Mutating a minibinder against an Imm51 family immunity protein

The target is an Imm51 family immunity protein from Corynebacterium.

Target sequence: MATDTPELFRLMDREGVSNLFAATDTGAISEEVEEVVSKAGYEPHGYFIEGLASFLLASNGQAPEELSFDSEAGMFSVIGSKEVLGPLKQQLSELFANPSELKKIIDRAVAAGVELED

Starting binder: SFQEDLKLYKRLFLEFDFEYYEAMKKAKSEERRREIEAFYGILFSILEDFLDAIMEERRRRQAQ

Predicted starting complex, target first:
């Protein structure tokens, strides 16, 4: 029965507005993920996740033309089409559930020169 | 504005959802779980009314 930890990444879809968002200050991010991010030199706040999301979209060859990021330190948030945001939600959820894979993506984003902070 | 109101909605939604999860995690009886579901059901209904108002204002501004 799915009464475990609530999903970190939430996708709202209402009247043609789709918004993928996550709270970064509720304790939903695991200690293992926080350690991986901290050892890489970052904080797992909204701006960090925004940078990671941008890297993933570029790596997938996706055109972020309709995306509008409005993240804060305490909340990652991006508005766009559900066709783009649905797969992005899945990718981010898998990374934040798998710290070793998250580390690999962070290392690749850094090597590519992506800004993972403010 | 629409973005500011939506941010407030999202913040409240995430906070209530986390509080709901924590309360359900602590619940030791089916009766207590039903009480928690009823209470947060009311809160989420209020949030849905807030979102409805946000979307109505968006439609109004786009119509003009």
């Amino acid at each position: 029965m799915a009464t475990d930890t609530p999903e970190l990444f939430r996708l709202m879809d209402r009247e043609g507005v789709s918004n993928l968002f996550a709270a970064t200050d509720t304790g939903a991010i695991s200690e293992e993920v926080e350690e991986v991010v901290s050892k890489a030199g970052y904080e797992p706040h909204g701006y960090f996740i925004e940078g990671l999301a941008s890297f993933l979209l570029a790596s997938n060859g996706q055109a972020p033309e309709e995306l509008s990021f409005d993240s804060e330190a305490g909340m990652f948030s991006v508005i766009g089409s559900k066709e783009v945001l649905g797969p992005l939600k899945q990718q981010l959820s898998e990374l934040f559930a798998n710290p070793s894979e998250l580390k690999k993506i962070i290392d690749r984003a850094v090597a590519a020169g992506v800004e993972l902070e403010d | 504005s629409f973005q500011e109101d939506l941010k407030l909605y999202k913040r409240l939604f995430l906070e209530f959802d986390f509080e709901y999860y924590e309360a359900m995690k602590k619940a030791k009886s089916e009766e207590r779980r039903r009480e928690i579901e009823a209470f947060y059901g009311i809160l989420f209904s209020i949030l849905e009314d807030f979102l409805d108002a946000i979307m109505e204002e968006r439609r109004r501004r786009q119509a003009q």

All structures and binding effects described here are predicted, and none has been measured.

Q: Round 1 makes the binder mutations Y9→I and R58→W. Y9 grazes the target's M12, and R58 rests against its V17. What happens?

A: The pair is predicted to weaken binding greatly, and the starting design remains the incumbent, the best so far. No reliable bound pose emerges, so contacts cannot explain the loss.

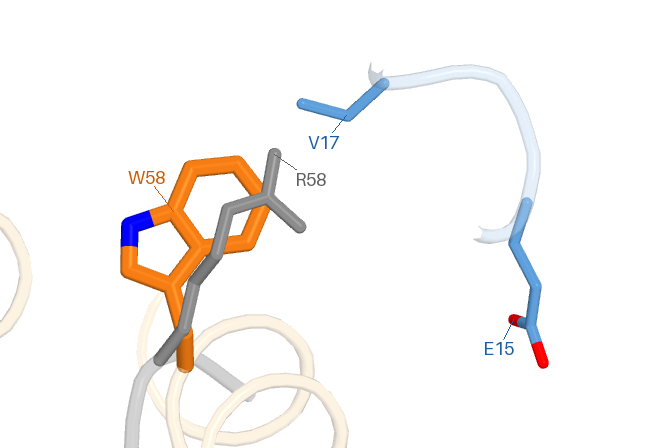
R58→W beside target E15 and V17, with the old side chain gray, the new one orange and target residues blue. Throughout, dashed lines are the polar contacts of just the one model drawn; the discussion ignores those that don't recur across predictions.

Q: L51 lies against the target's R14, and R59 forms a salt bridge with its E15. How do L51→Y and R59→A fare in round 2?

A: They badly underperform in silico, leaving the binder's placement uncertain. Removing a charge pair or crowding R14 could each be responsible.

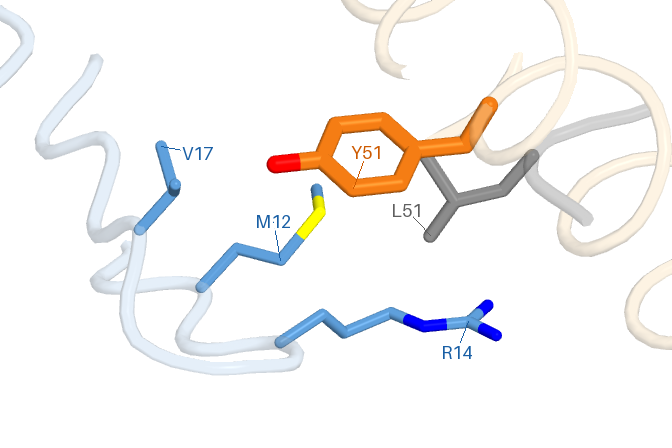
L51→Y with target M12, R14 and V17.

Q: Round 3 tries M55→F, where methionine touches the target's R14 and E15. What does a ring do here?

A: It is predicted to strengthen binding and joins the incumbent. F55 keeps those neighbors and reaches the target's V17, which the binder's R58 lets go. A broad, rigid ring probably covers this partly nonpolar surface better.

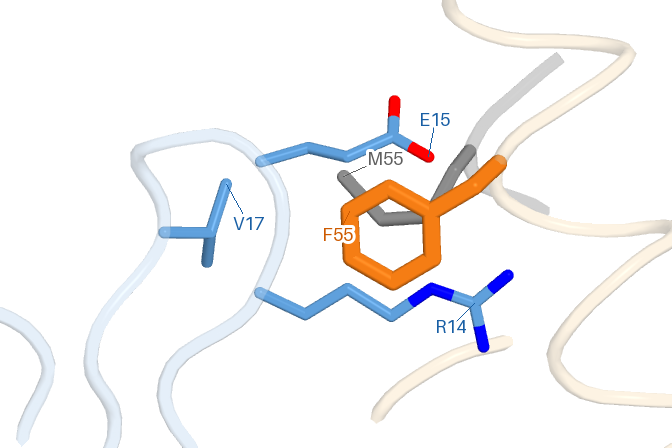
M55→F with target R14, E15 and V17.

Q: Q3 only brushes the target's I79. What comes of Q3→K in round 4?

A: Predicted binding is about the same, so the incumbent stays. K3 hydrogen-bonds to the target's S68, while the binder's R11 trades a hydrogen bond to the target's G74 backbone for a salt bridge with E72. These polar changes may roughly cancel.

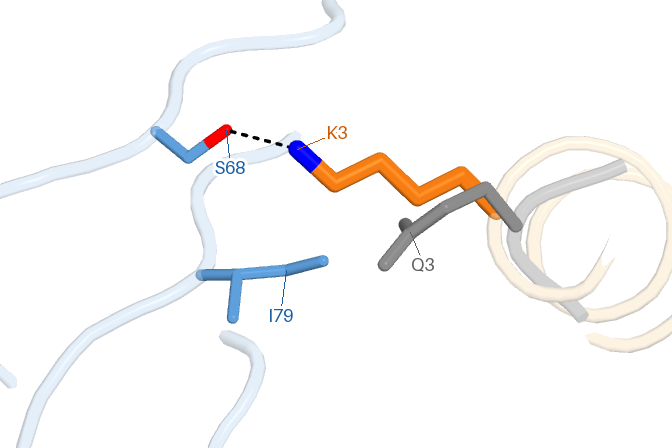
Q3→K with target S68 and I79.

Q: Round 5 combines Y9→W and D52→S. Y9 has scant contact with the target's M12, and D52 forms a salt bridge with its R14. What is the result?

A: The pair is expected to enhance affinity, and both mutations carry forward. W9 settles against the target's M12 and F21, and S52 holds R14 by a hydrogen bond. The larger ring plausibly buries more hydrophobic surface, though the two effects cannot be separated.

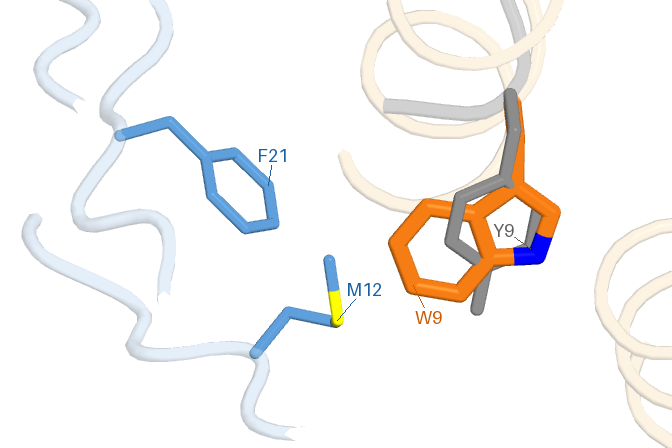
Y9→W with target M12 and F21.

Q: F2 now skims the target's V17, while L14 nestles against its F21, A22, A23 and M75. What follows from F2→I and L14→Q in round 6?

A: Affinity is expected to drop sharply, and no dependable pose is found. A polar amide on so hydrophobic a patch is a likely cost, but F2→I may contribute.

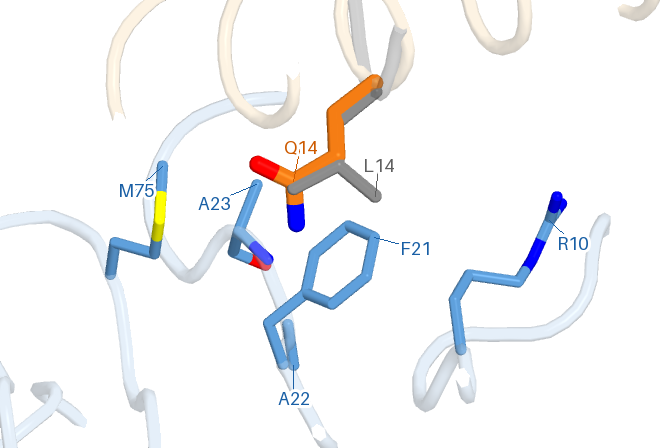
L14→Q, overlaid on the earlier design's pose, with target R10, F21, A22, A23 and M75.

Q: Round 7 shortens side chains with F13→V and E48→D. F13 leans on the target's R10 and F21, and E48 pairs with the charge of its R14. Does length matter?

A: Together they are predicted to weaken binding severely, with no trustworthy pose. Valine may leave a gap, or aspartate may fall short of R14.

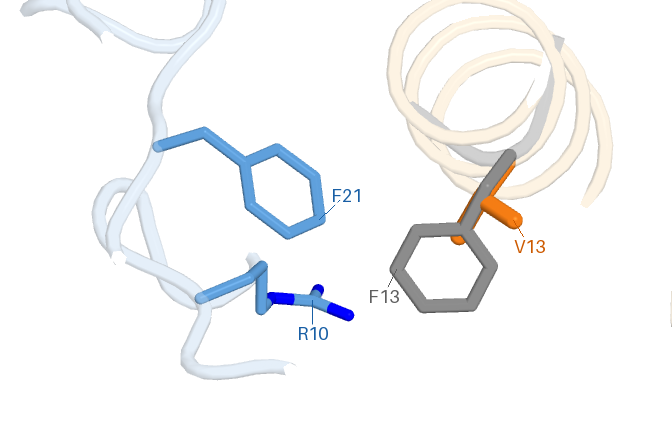
F13→V, overlaid on the earlier design's pose, with target R10 and F21.

Q: Round 8 brings K10→A and Y21→W. K10 hydrogen-bonds to the target's N19 and S77, forms a salt bridge with D70 and touches N19, F21 and M75. Y21 lies on the target's D4, T5 and P6. How does the pair compare?

A: It outperforms the incumbent in silico and replaces it. A10 retains only the target's F21, and W21 extends to its T3. The binder's Q3 and L6 gain packing on the target's I79, while F18 leaves its G27 and A28. Perhaps lysine's polar bonds barely repaid the cost of burying its charge, but neither mutation is tested alone.

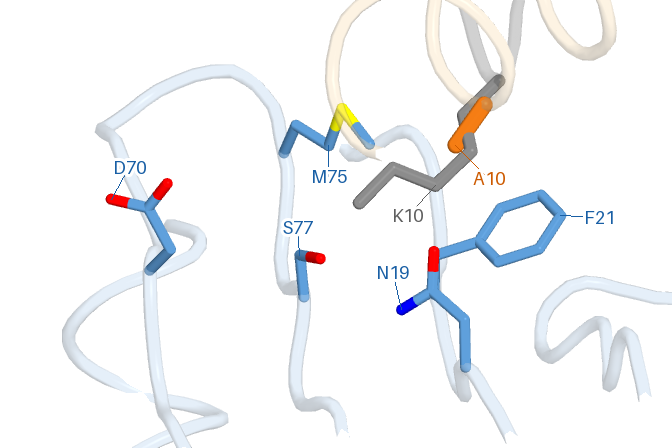
K10→A with target N19, F21, D70, M75 and S77.

Q: L43 makes no lasting contact with the target. What does L43→K do in round 9?

A: Expected affinity hardly moves, and the incumbent stands. K43 also stays clear of the target, which probably explains the tie. The binder's R11 switches from the target's D25 and G74 to E72, and K7 stops packing there.

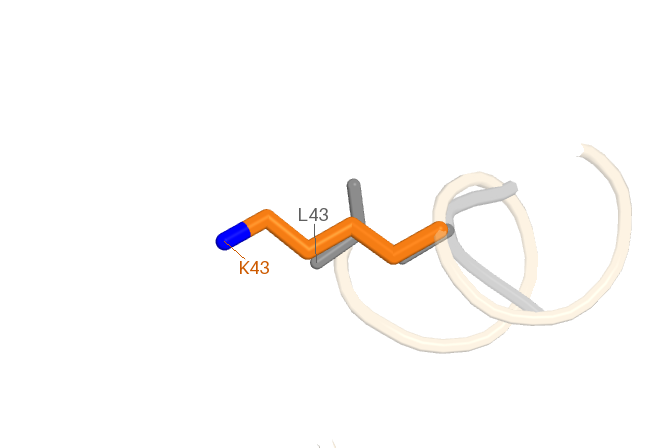
L43→K, with no target residue near enough to draw.

Q: W21 covers the target's T3, D4, T5 and P6. What about W21→H in round 10?

A: It draws level in silico and is not kept. H21 touches only P6, suggesting that wider coverage of this loop adds little.

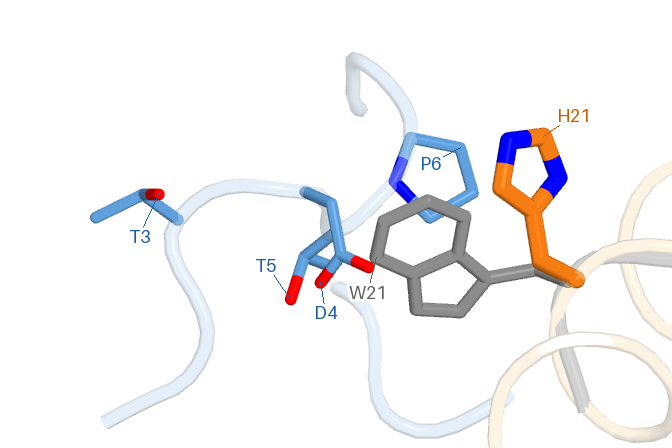
W21→H with target T3, D4, T5 and P6.

Q: F55 now sits among the target's M12, R14, E15 and V17. Round 11 adds a hydroxyl with F55→Y. What is the effect?

A: It is expected to reduce affinity, so F55 stays. Y55 keeps R14 and E15 but loses M12 and V17. The hydroxyl probably draws the ring away from those nonpolar partners.

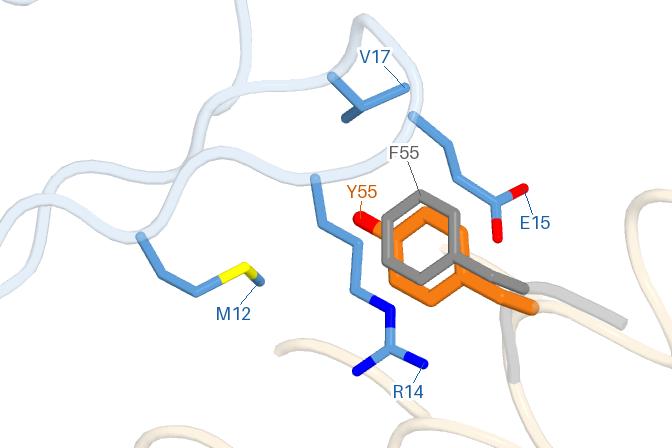
F55→Y with target M12, R14, E15 and V17.

Q: Q3 now hydrogen-bonds to the target's S68 and touches its I79. How does Q3→K do in this setting, in round 12?

A: Predicted binding is essentially unchanged, and Q3 remains. Lysine makes the same contacts, presumably because it too has a carbon stem and a polar tip.

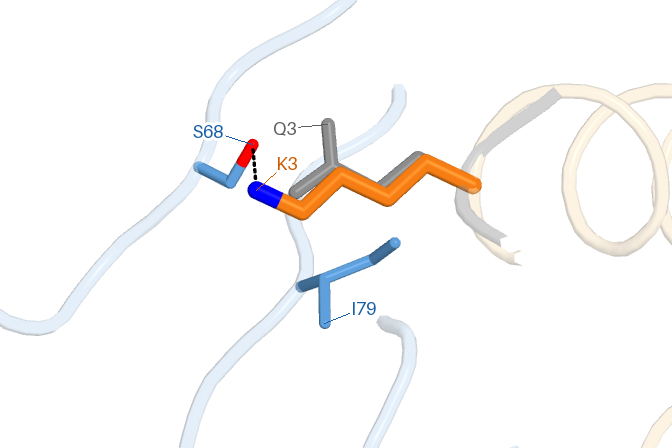
Q3→K with target S68 and I79.

Q: Round 13 pairs Q3→K, by the target's S68 and I79, with D17→S, where aspartate forms a salt bridge with the target's R10. What happens?

A: The variant ties in silico and is set aside. K3 keeps glutamine's contacts, S17 scarcely reaches R10, and the binder's L14 loses the target's M75. The salt bridge seems dispensable, perhaps because water competes for it.

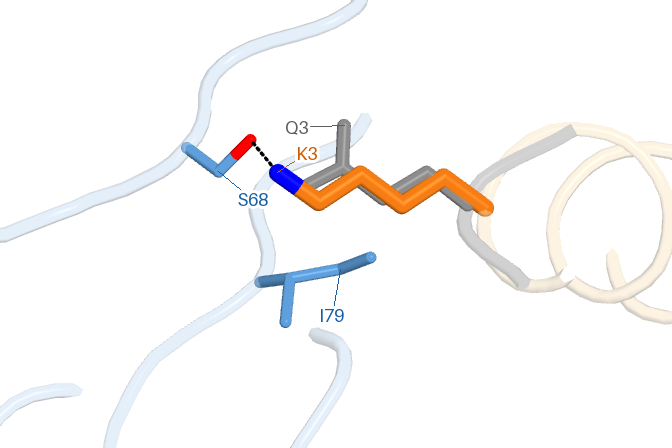
Q3→K with target S68 and I79.

Q: L6 touches the target's M12 and I79, and L14 its F21, A22, A23 and M75. Where do L6→M and L14→F lead in round 14?

A: They are predicted to weaken binding greatly. M6 exchanges I79 for F21, and F14 adds the target's R10. The binder's Q3 and K7 gain contacts, but W9 and F13 both lose the target's F21. The new side chains may displace these rings, though blame cannot be divided.

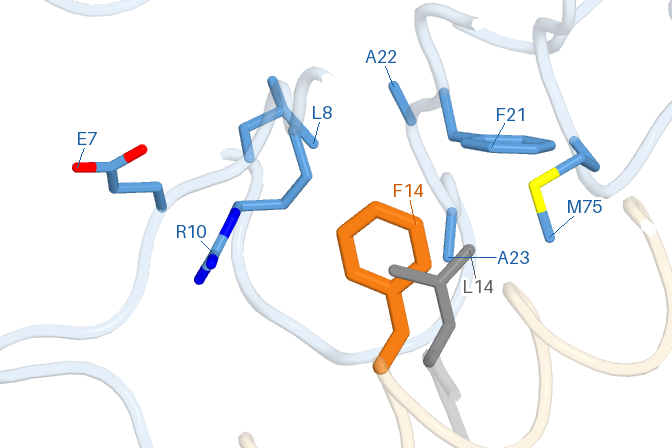
L14→F with target E7, L8, R10, F21, A22, A23 and M75.

Q: Round 15 tries F18→A and W21→H. F18 meets the target's T26, and W21 spans its T3 to P6. What do smaller residues do?

A: Expected affinity is much the same, and the incumbent holds. A18 still touches T26 and H21 keeps P6, so bulk appears optional at this end.

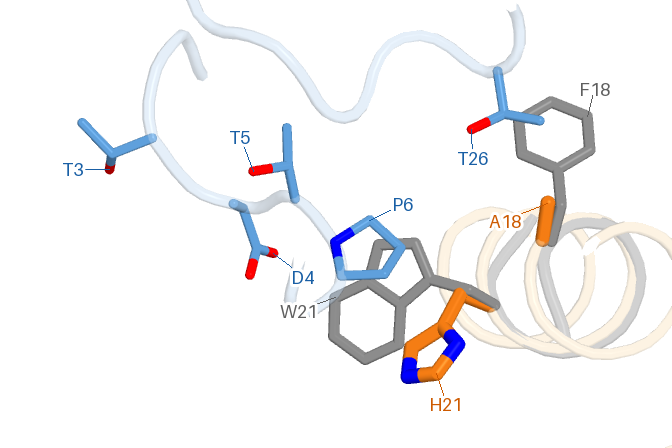
W21→H and F18→A with target T3, D4, T5, P6 and T26.

Q: In round 16, W21→H alters that same contact with the target's T3 to P6, and F39→E changes a residue with no stable target partner. What results?

A: It is another tie in silico, and neither is adopted. H21 touches the target's D4 and P6, while E39 stays off the interface, where its charge likely matters little.

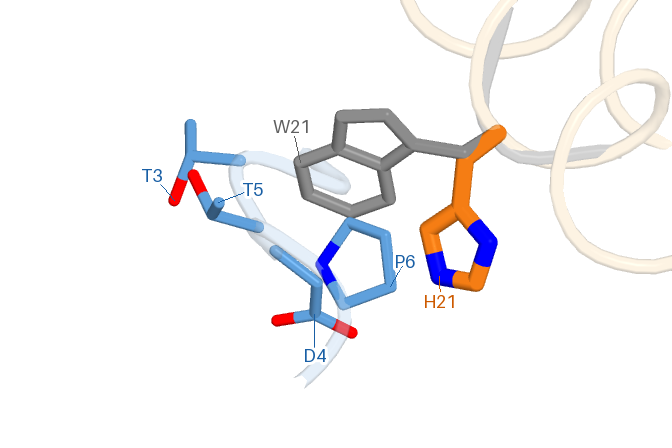
W21→H with target T3, D4, T5 and P6.

Q: Round 17 joins Q3→K with A10→V. Q3 contacts the target's S68 and I79, and A10 its F21. How do they fare?

A: Predicted binding stays about level, so the incumbent is unchanged. K3 keeps only S68, and V10 still meets F21. The binder's R11 again shifts to the target's E72, K7 gains its M75 and L14 loses its A22. Position 10 apparently has room for valine.

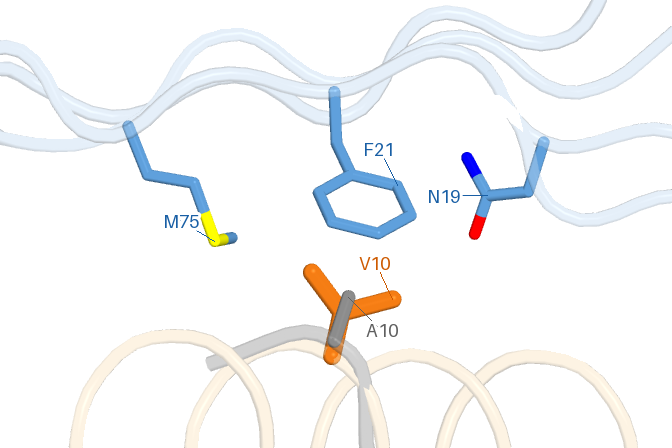
A10→V with target N19, F21 and M75.

Q: Round 18 restores starting residues with A10→K and F55→M. A10 touches the target's F21, and F55 its M12, R14, E15 and V17. What is the outcome?

A: The variant underperforms by a wide margin in silico and has no reliable pose. The direction agrees with rounds 3 and 8, but the size is unexplained, since the starting design carries both residues.

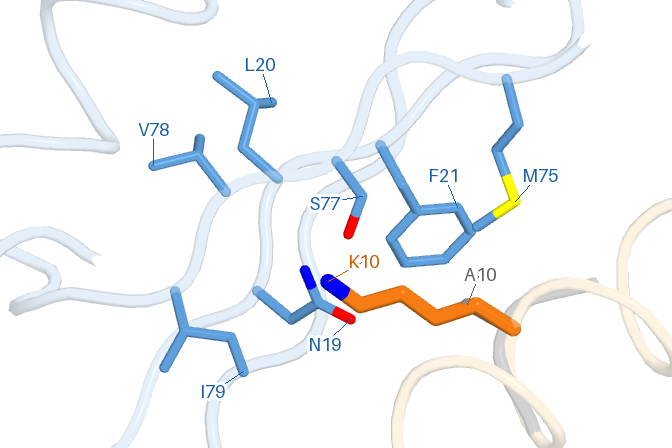
A10→K, overlaid on the earlier design's pose, with target N19, L20, F21, M75, S77, V78 and I79.

The best design overall is the incumbent from round 8, carrying Y9→W, K10→A, Y21→W, D52→S and M55→F. It is predicted to bind far more strongly than the start, with a confidently modelled interface.

Final binder: SFQEDLKLWARLFLEFDFEYWEAMKKAKSEERRREIEAFYGILFSILEDFLSAIFEERRRRQAQ

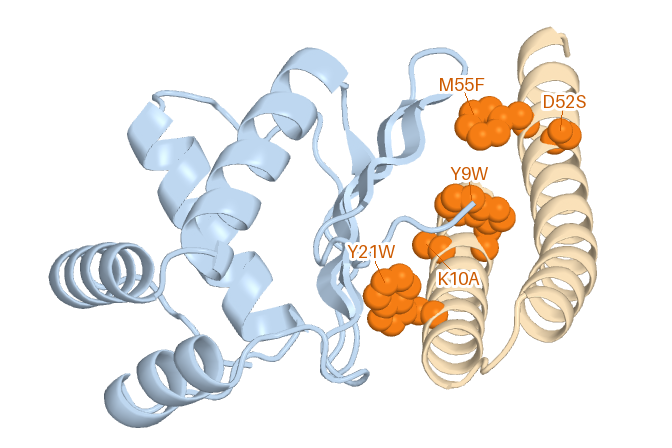
The final complex, with the target pale blue, the binder pale orange and side chains that differ from the start as orange spheres.

What does this target want? The predictions favor hydrophobic packing on its strands around M12, V17, F21 and M75. On the binder's first helix, that means tryptophan at 9, a small nonpolar residue at 10, phenylalanine at 13 and leucines at 6 and 14, although that evidence comes from paired mutations. On the second helix, phenylalanine at 55 is the one isolated gain, preferred to methionine and tyrosine.

Around this core, the favored design meets the target's R14 with E48, L51 and S52, its E15 with R59, and its acidic loops with K7 and R11. Binder positions 3, 17, 18, 21, 39 and 43 tolerate the replacements tried. The predictions argue against a hydroxyl at 55 and, less directly, against a polar or bulkier residue at 14, shorter side chains at 13 and 48, and the paired changes at 9 and 58 or 51 and 59 that leave no reliable pose.